# Reading a nanobody interface with a DNA ligase family protein

The target was an ATP-dependent DNA ligase family profile domain-containing protein from Pseudomonadota, possibly just one domain of it: MARKKPPVDNGFILFDILYQDGARTSNRKVPTAEIDSYDSEGSIRAFIEGQDRKIAEMSGNPRGPIKSITRSDV

The starting binder was a nanobody (VHH): QVQLVESGGGSVQAGGSLRLSCAASGVTFSLDAMGWFRQAPGKQREFVAAIDVDLDETYYADSVKGRFTITRDNAKNTMYLQMDSLKPEDTAVYYCNAIREDDEGSFEHYWGQGTQVTVSS

Predicted complex (target, then binder):
Amino acid sequence: MARKKPPVDNGFILFDILYQDGARTSNRKVPTAEIDSYDSEGSIRAFIEGQDRKIAEMSGNPRGPIKSITRSDV
Amino acid sequence: QVQLVESGGGSVQAGGSLRLSCAASGVTFSLDAMGWFRQAPGKQREFVAAIDVDLDETYYADSVKGRFTITRDNAKNTMYLQMDSLKPEDTAVYYCNAIREDDEGSFEHYWGQGTQVTVSS
């Protein structure tokens, strides 16, 4: 599969994350291919948690549990 | 075998800029993230910045936010650290780091040899 490079079709949806400890992150990209239409919230959460694990591994600063996930863009 | 080679270090006056590069070679698989760490004499190594390889999302230590910018060249497996408004406390050996998640969910780390950055007042 060729890499996706169209300027207007990036294949991502943006989300804002609120963590149970009150921390927030915004504009988190989730590829649409990673979103399961039968369990969209669960699949989005799993993807974000995977990203968080990668960054925690490098930074030593783990994120806590996610409290809520909301779509960023209009 | 993965090799990371840093370059671009040197000496500058406070307020100056440097751009570090980290080239990855020998990579037969996708890396998951790349980043920069630094270690000043007599101190523990500390995180500076990271970039997610798939999404190019960036993360910074608080001490460098607004002054340092991490980027990646998708075509070359190379990442960069643009360091602006340098301060004497930024003096350190800067190390490139990359990680790969294996099939069991563990991370492999790869490290460069380091490049010296010295900022004089």

The site comprised the target's helical residues F47, Q51, R53, K54, I55, E57, M58 and S59, beside a stretch of strand and loop that included T25 to K29 and P31. Initially, the binder's framework residues F37 and F47 lay against target M58, CDR2 reached toward target K29, and CDR3 covered target R53, K54 and E57. Both chains are numbered sequentially, without an antibody numbering scheme.

All structures and outcomes here came from computer prediction, and none from an assay. Each variant was made from the best design up to that point, the current lead, and compared with it. Mutations always refer to the binder.

## CDR1 and CDR2 against the helix

Introducing G35S and L55I together left the predicted affinity about the same. Binder position 35 only grazed target M58 as either residue. In CDR2, L55 had rested on target F12, K29 and F47, whereas isoleucine kept only F12. Other contacts were traded without apparent net effect, and the starting design remained the lead.

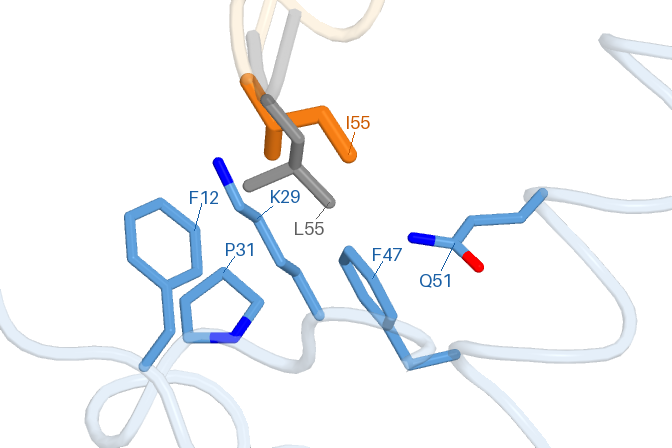
L55I near target F12, K29, P31, F47 and Q51, with the old side chain gray, the new one orange and target residues blue, as in all close-ups. Each close-up shows one of several predicted models, with close polar atoms joined by dashes; some don't hold up in repeat predictions, and the text doesn't count them.

The A33L variant was predicted to bind more strongly than the current lead. This CDR1 alanine had hardly reached target M58, but leucine packed against K54, I55 and M58, probably filling a hydrophobic space that a methyl group could not. The salt bridge to target K54 also passed from binder D52 to D32, and binder L55 gained a backbone hydrogen bond to target K29. A33L was carried forward.

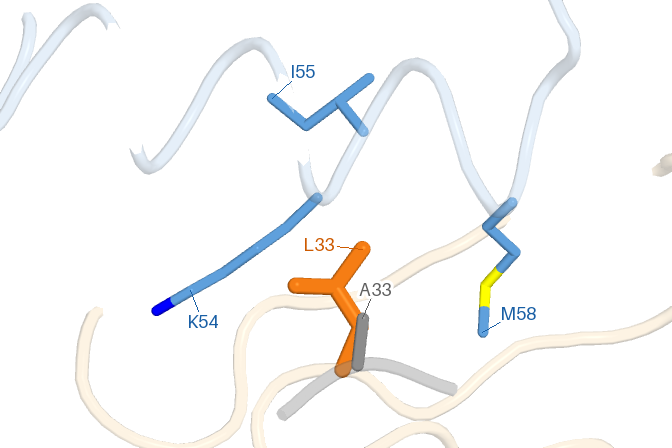
A33L with target K54, I55 and M58.

For Y59G with E101K, the prediction was a large loss in affinity. Glycine removed the CDR2 ring that had covered target I55, while lysine in CDR3 gave up a salt bridge to target R53 and found no steady partner. CDR2 also lost its hydrogen bonds to target K29. Lost packing and a positive charge near a basic patch were both plausible causes, and the pair was discarded.

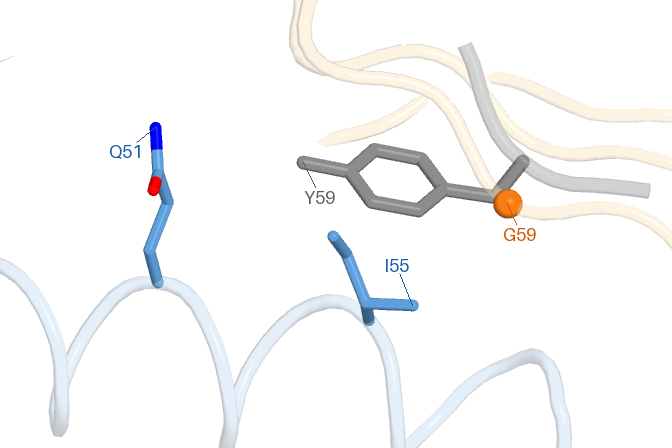
Y59G with target Q51 and I55.

## CDR3 and the surroundings of target K54 and M58

The verdict on A98L with I99E was strongly destabilizing for predicted binding. Binder A98 had scarcely touched the target, but I99 had packed against K54, E57 and M58. The variant could not be placed reliably, so its contacts were unknown. Glutamate may have been unwelcome beside target E57, or the larger leucine may have disturbed the loop. Neither was kept.

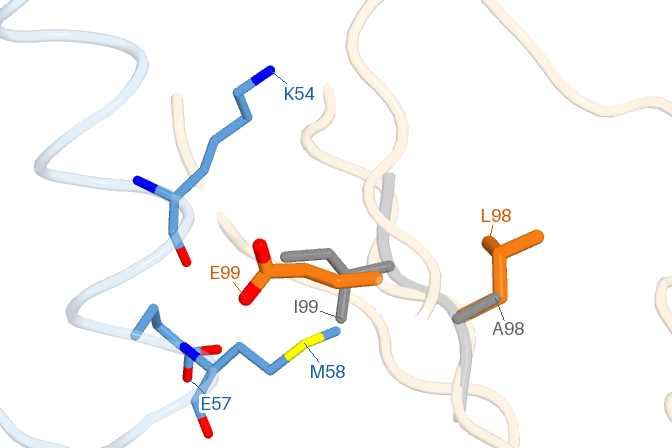
I99E and A98L with target K54, E57 and M58.

The F107Y variant's computed affinity appeared lower than the current lead's. Phenylalanine had lain across target R53, K54 and E57, charged residues whose side chains also offer hydrocarbon to pack against. Tyrosine kept K54 and E57 but lost R53, and binder I99 slipped off target K54. The added hydroxyl seemingly spoiled the ring's fit, and F107 stayed.

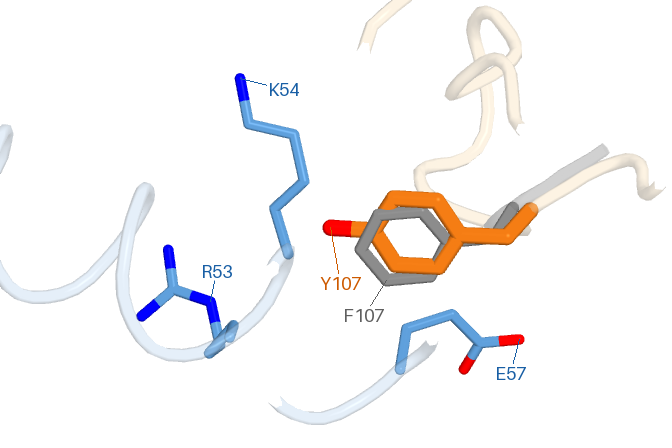
F107Y with target R53, K54 and E57.

With H109Y, predicted binding deteriorated. Histidine and tyrosine both packed against target E57 and hydrogen-bonded to it, so the local contacts offered little explanation. Binder I99 again lost target K54, which hinted that the larger ring had nudged CDR3. Histidine was retained.

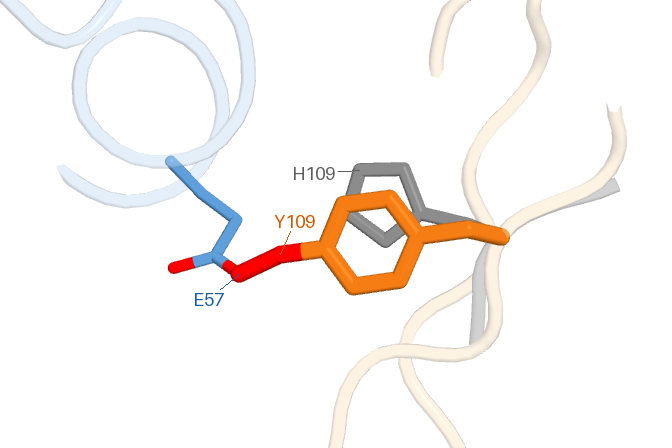
H109Y with target E57.

Introducing M34Y kept the predicted affinity about level. Both side chains merely brushed target M58, probably because this position usually faces the nanobody's core, even though its neighbour L33 sat in the interface. The mutation was not adopted.

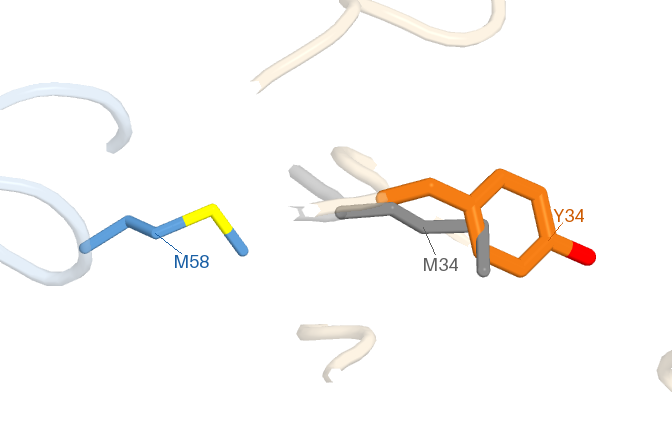
M34Y with target M58.

The I99L variant was expected to bind more strongly than the current lead. Isoleucine had packed against target K54, E57 and M58, and leucine kept only the first two, so the gain did not come from touching more residues. Leucine branches farther from the backbone and may have sat more comfortably here. I99L joined A33L in the lead.

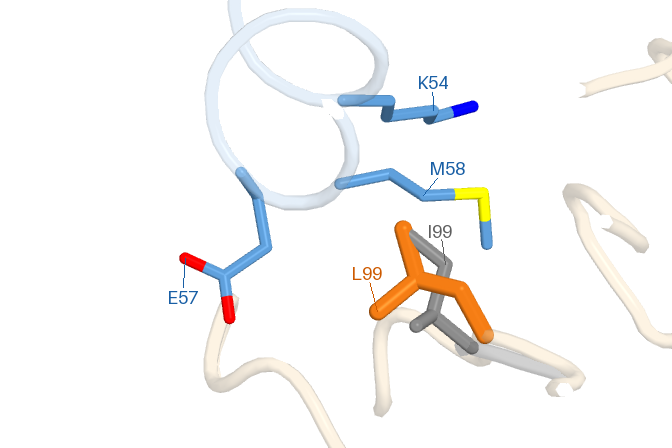
I99L with target K54, E57 and M58.

Combining L99Q and F107R gave a large predicted loss in affinity. Glutamine left target K54 and E57 and only skimmed M58. Arginine made little contact where phenylalanine had covered target R53, K54 and E57, and formed no salt bridge with E57. Two hydrophobic side chains had gone at once, so their shares of the loss could not be separated. Both mutations were dropped.

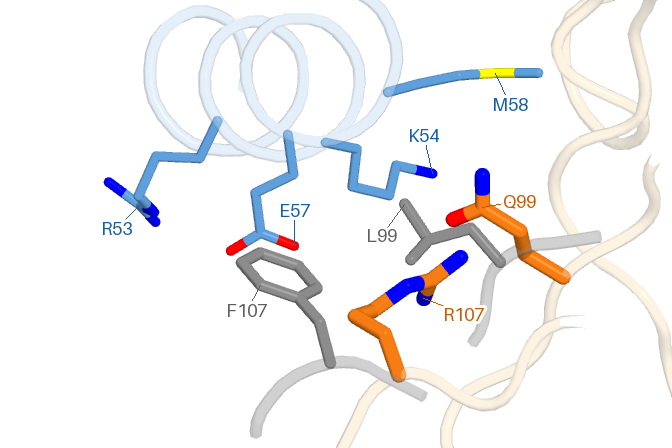
F107R and L99Q with target R53, K54, E57 and M58.

G35P with E101F was judged strongly destabilizing for predicted binding. In the current lead, binder G35 was only marginally in contact with target M58, as was binder E101 with target K54. No trustworthy pose emerged for the variant. Proline might have distorted the strand at position 35, where serine had seemed tolerable, but the loss of the acidic side chain could also have mattered. The lead was unchanged.

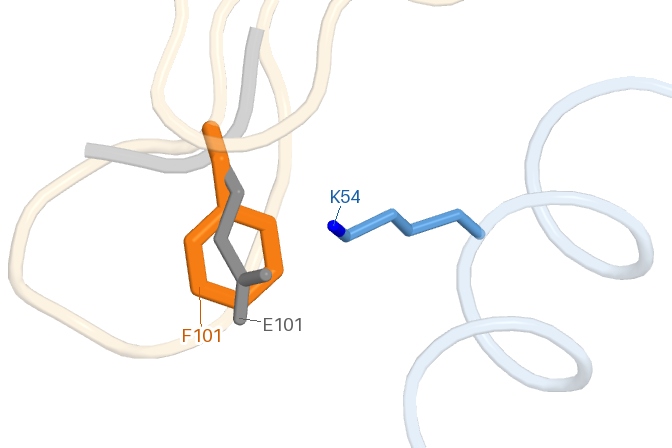
E101F near target K54, with the variant laid onto the earlier design's pose.

## CDR2 at the target's strand and loop, and the patch around target I55

With E57R and S106K, the computed affinity appeared higher than the current lead's. Binder E57 had hydrogen-bonded to target Q51 and the backbone of K29. Arginine instead bonded to the backbone of target S26 and packed against R28, despite their like charges. Arginines can stack, and backbone carbonyls readily accept their hydrogen bonds. Binder position 106 had no steady contact before or after, while E101 came to rest on target K54. Both mutations were carried forward, though this pair alone could not assign the credit.

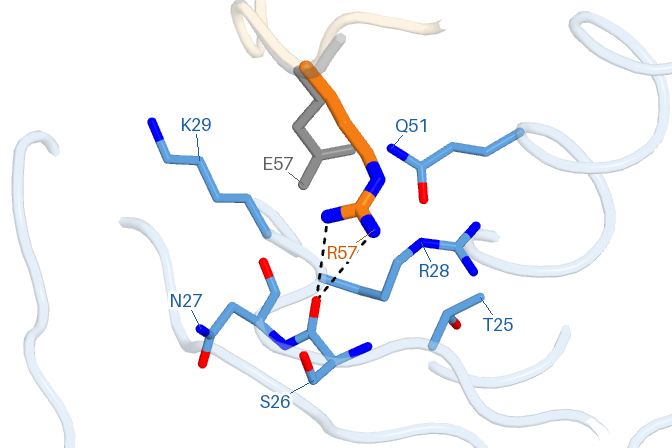
E57R with target T25, S26, N27, R28, K29 and Q51.

Under L33F with Y59N, predicted binding declined. Phenylalanine reached the same target residues as leucine, K54, I55 and M58, and asparagine still touched target I55, though with a smaller, more polar side chain. Binder N97 lost target M58, while E101 gained a salt bridge to target K54. The pair was set aside.

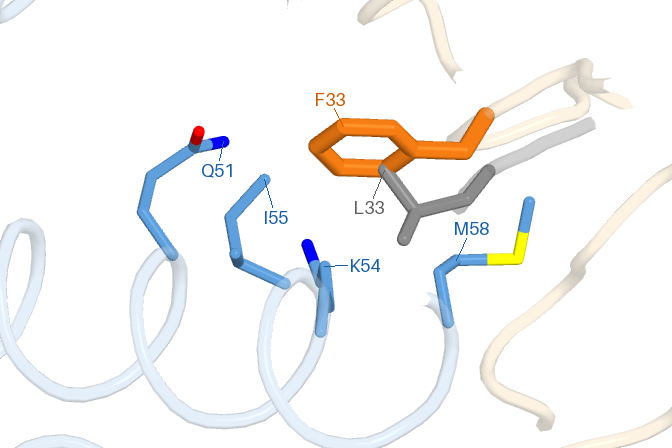
L33F with target Q51, K54, I55 and M58.

Introducing L33F alone left the predicted affinity essentially unchanged. The ring again covered target K54, I55 and M58, and binder N97 again lost M58, while binder L55 regained a backbone hydrogen bond to target K29. This pointed to Y59N as the likely cause of the previous loss: target I55 seemed to prefer tyrosine's broad surface. Leucine stayed at position 33.

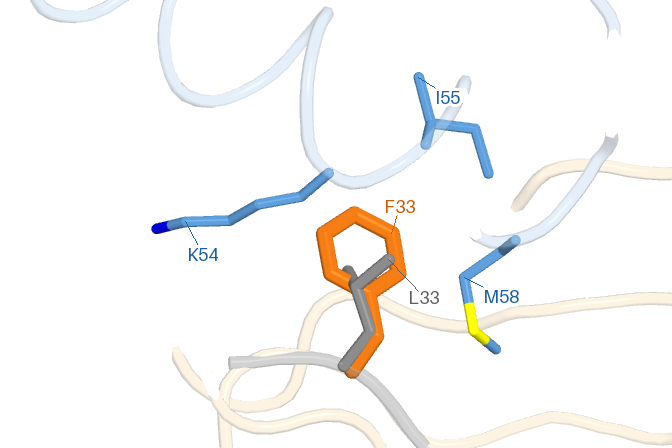
L33F with target K54, I55 and M58.

The D56G variant was predicted to bind more strongly than the current lead. Neither residue had a steady contact with the target, so contacts did not explain the gain. Glycine allows backbone angles that are difficult for other residues, and may have eased the CDR2 turn between binder L55 and R57. D56G was carried forward.

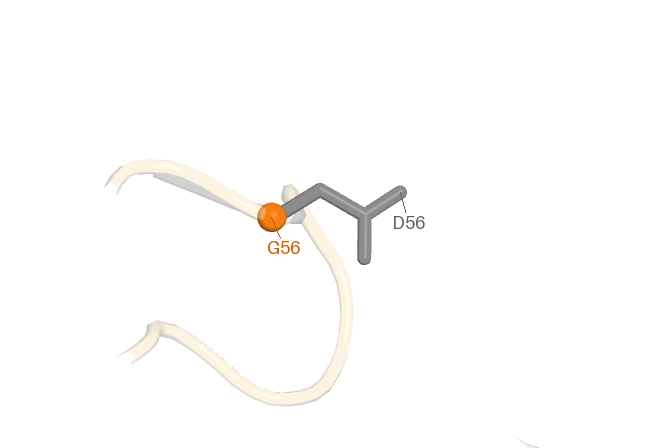
D56G, with no target residue close enough to be drawn.

For L33F with F107Q, the prediction was a loss in affinity. Position 33 kept its three partners, but glutamine only grazed target R53, K54 and E57, and binder L99 came away from target E57. A new hydrogen bond from binder D52 to target Q51 did not compensate. Since L33F had been neutral in the preceding lead, losing the ring at 107 was the likelier cause. Neither mutation was kept.

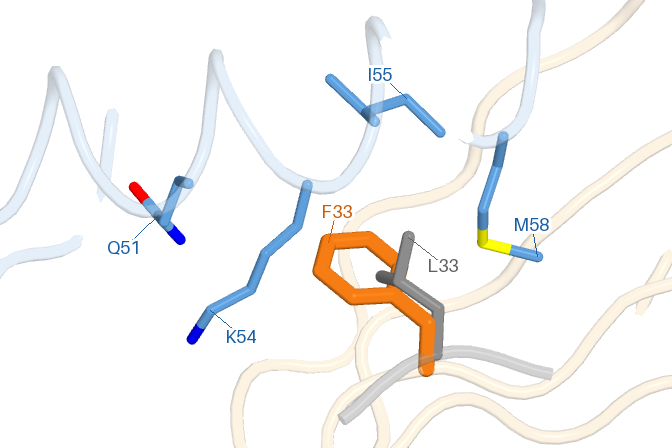
L33F with target Q51, K54, I55 and M58.

The reversion R57E was rated destabilizing for predicted binding. Arginine had by now hydrogen-bonded to the backbones of both target S26 and N27 while packing on R28. Glutamate returned to target K29, and binder E101 lost its packing on target K54. With K106 held constant, this variant isolated a preference for arginine, although charge alone would have suggested an acid beside target R28 and K29. R57 was retained.

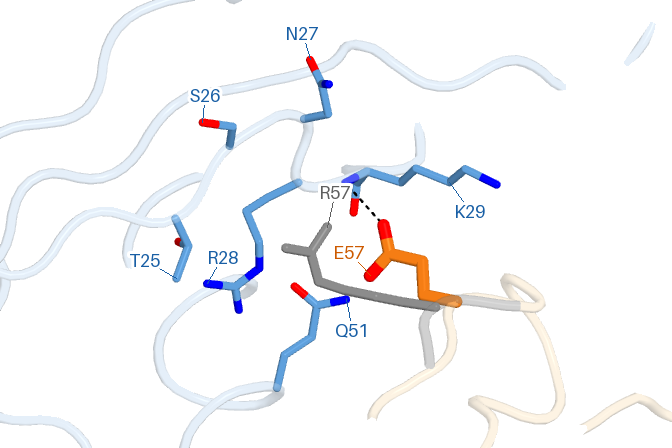
R57E with target T25, S26, N27, R28, K29 and Q51.

## The margins of CDR1

The M34V variant's computed affinity seemed about the same as the current lead's. Valine, like methionine and tyrosine before it, had only a glancing contact with target M58, consistent with a position that contributed little directly. Methionine stayed.

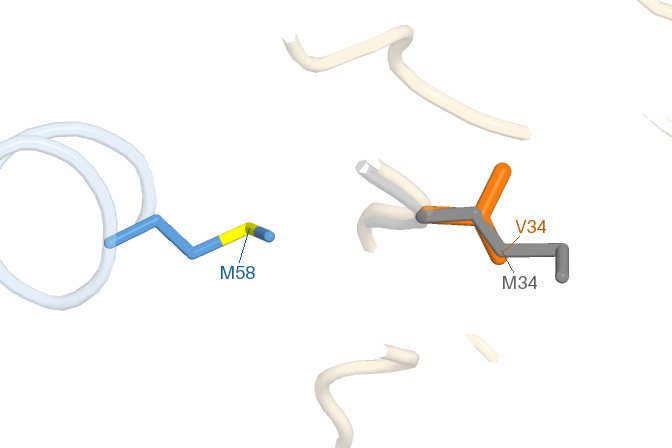
M34V with target M58.

With F29S, predicted binding held steady. Binder position 29 had no lasting contact with the target as either residue, which probably explained why such a large change in size and polarity mattered so little. It was not adopted.

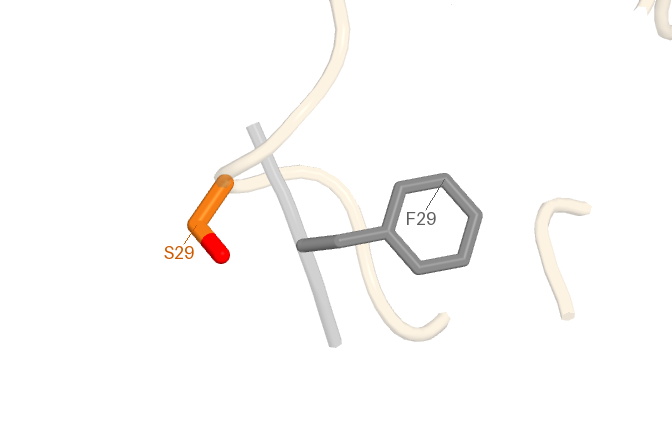
F29S, with the old binder laid onto the new pose and no target residue close enough to be drawn.

## What the target wants from a binder

The best design carried A33L, D56G, E57R, I99L and S106K. It had a confidently modelled interface and was predicted to bind far better than the start.

Its sequence was: QVQLVESGGGSVQAGGSLRLSCAASGVTFSLDLMGWFRQAPGKQREFVAAIDVDLGRTYYADSVKGRFTITRDNAKNTMYLQMDSLKPEDTAVYYCNALREDDEGKFEHYWGQGTQVTVSS

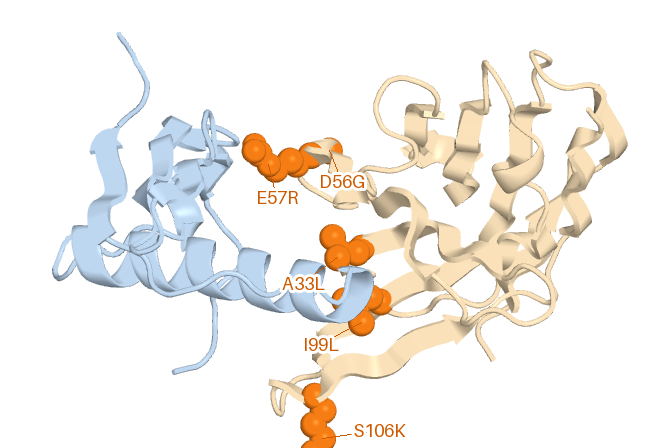
The whole final complex, with the target pale blue, the binder pale orange and the side chains that differ from the start as orange spheres.

The predictions favored hydrophobic cover for the target's helix. Binder position 33 did best with leucine or phenylalanine against target K54, I55 and M58, and position 59 with tyrosine on target I55. In CDR3, the preferred residues were leucine at 99, phenylalanine at 107 and histidine at 109, all touching target E57. Binder F37, F47 and N97 lay against target M58, and D32 paired with target K54, but these were never varied.

At the target's S26 to R28 stretch, the predictions favored arginine at binder position 57, with glycine before it. The separate worth of K106 remained unknown, and the substitutions tried at 29 and 34 made little difference.

The predictions argued against polar or charged replacements at binder 59, 99 and 107, mostly on evidence from paired mutations, and against tyrosine at 107 or 109. Variants containing G35P, A98L or a replacement for E101 also fared badly, though none was tested alone. Overall, this charged site appeared to reward close packing and hydrogen bonds to its backbone more than simple matching of opposite charges.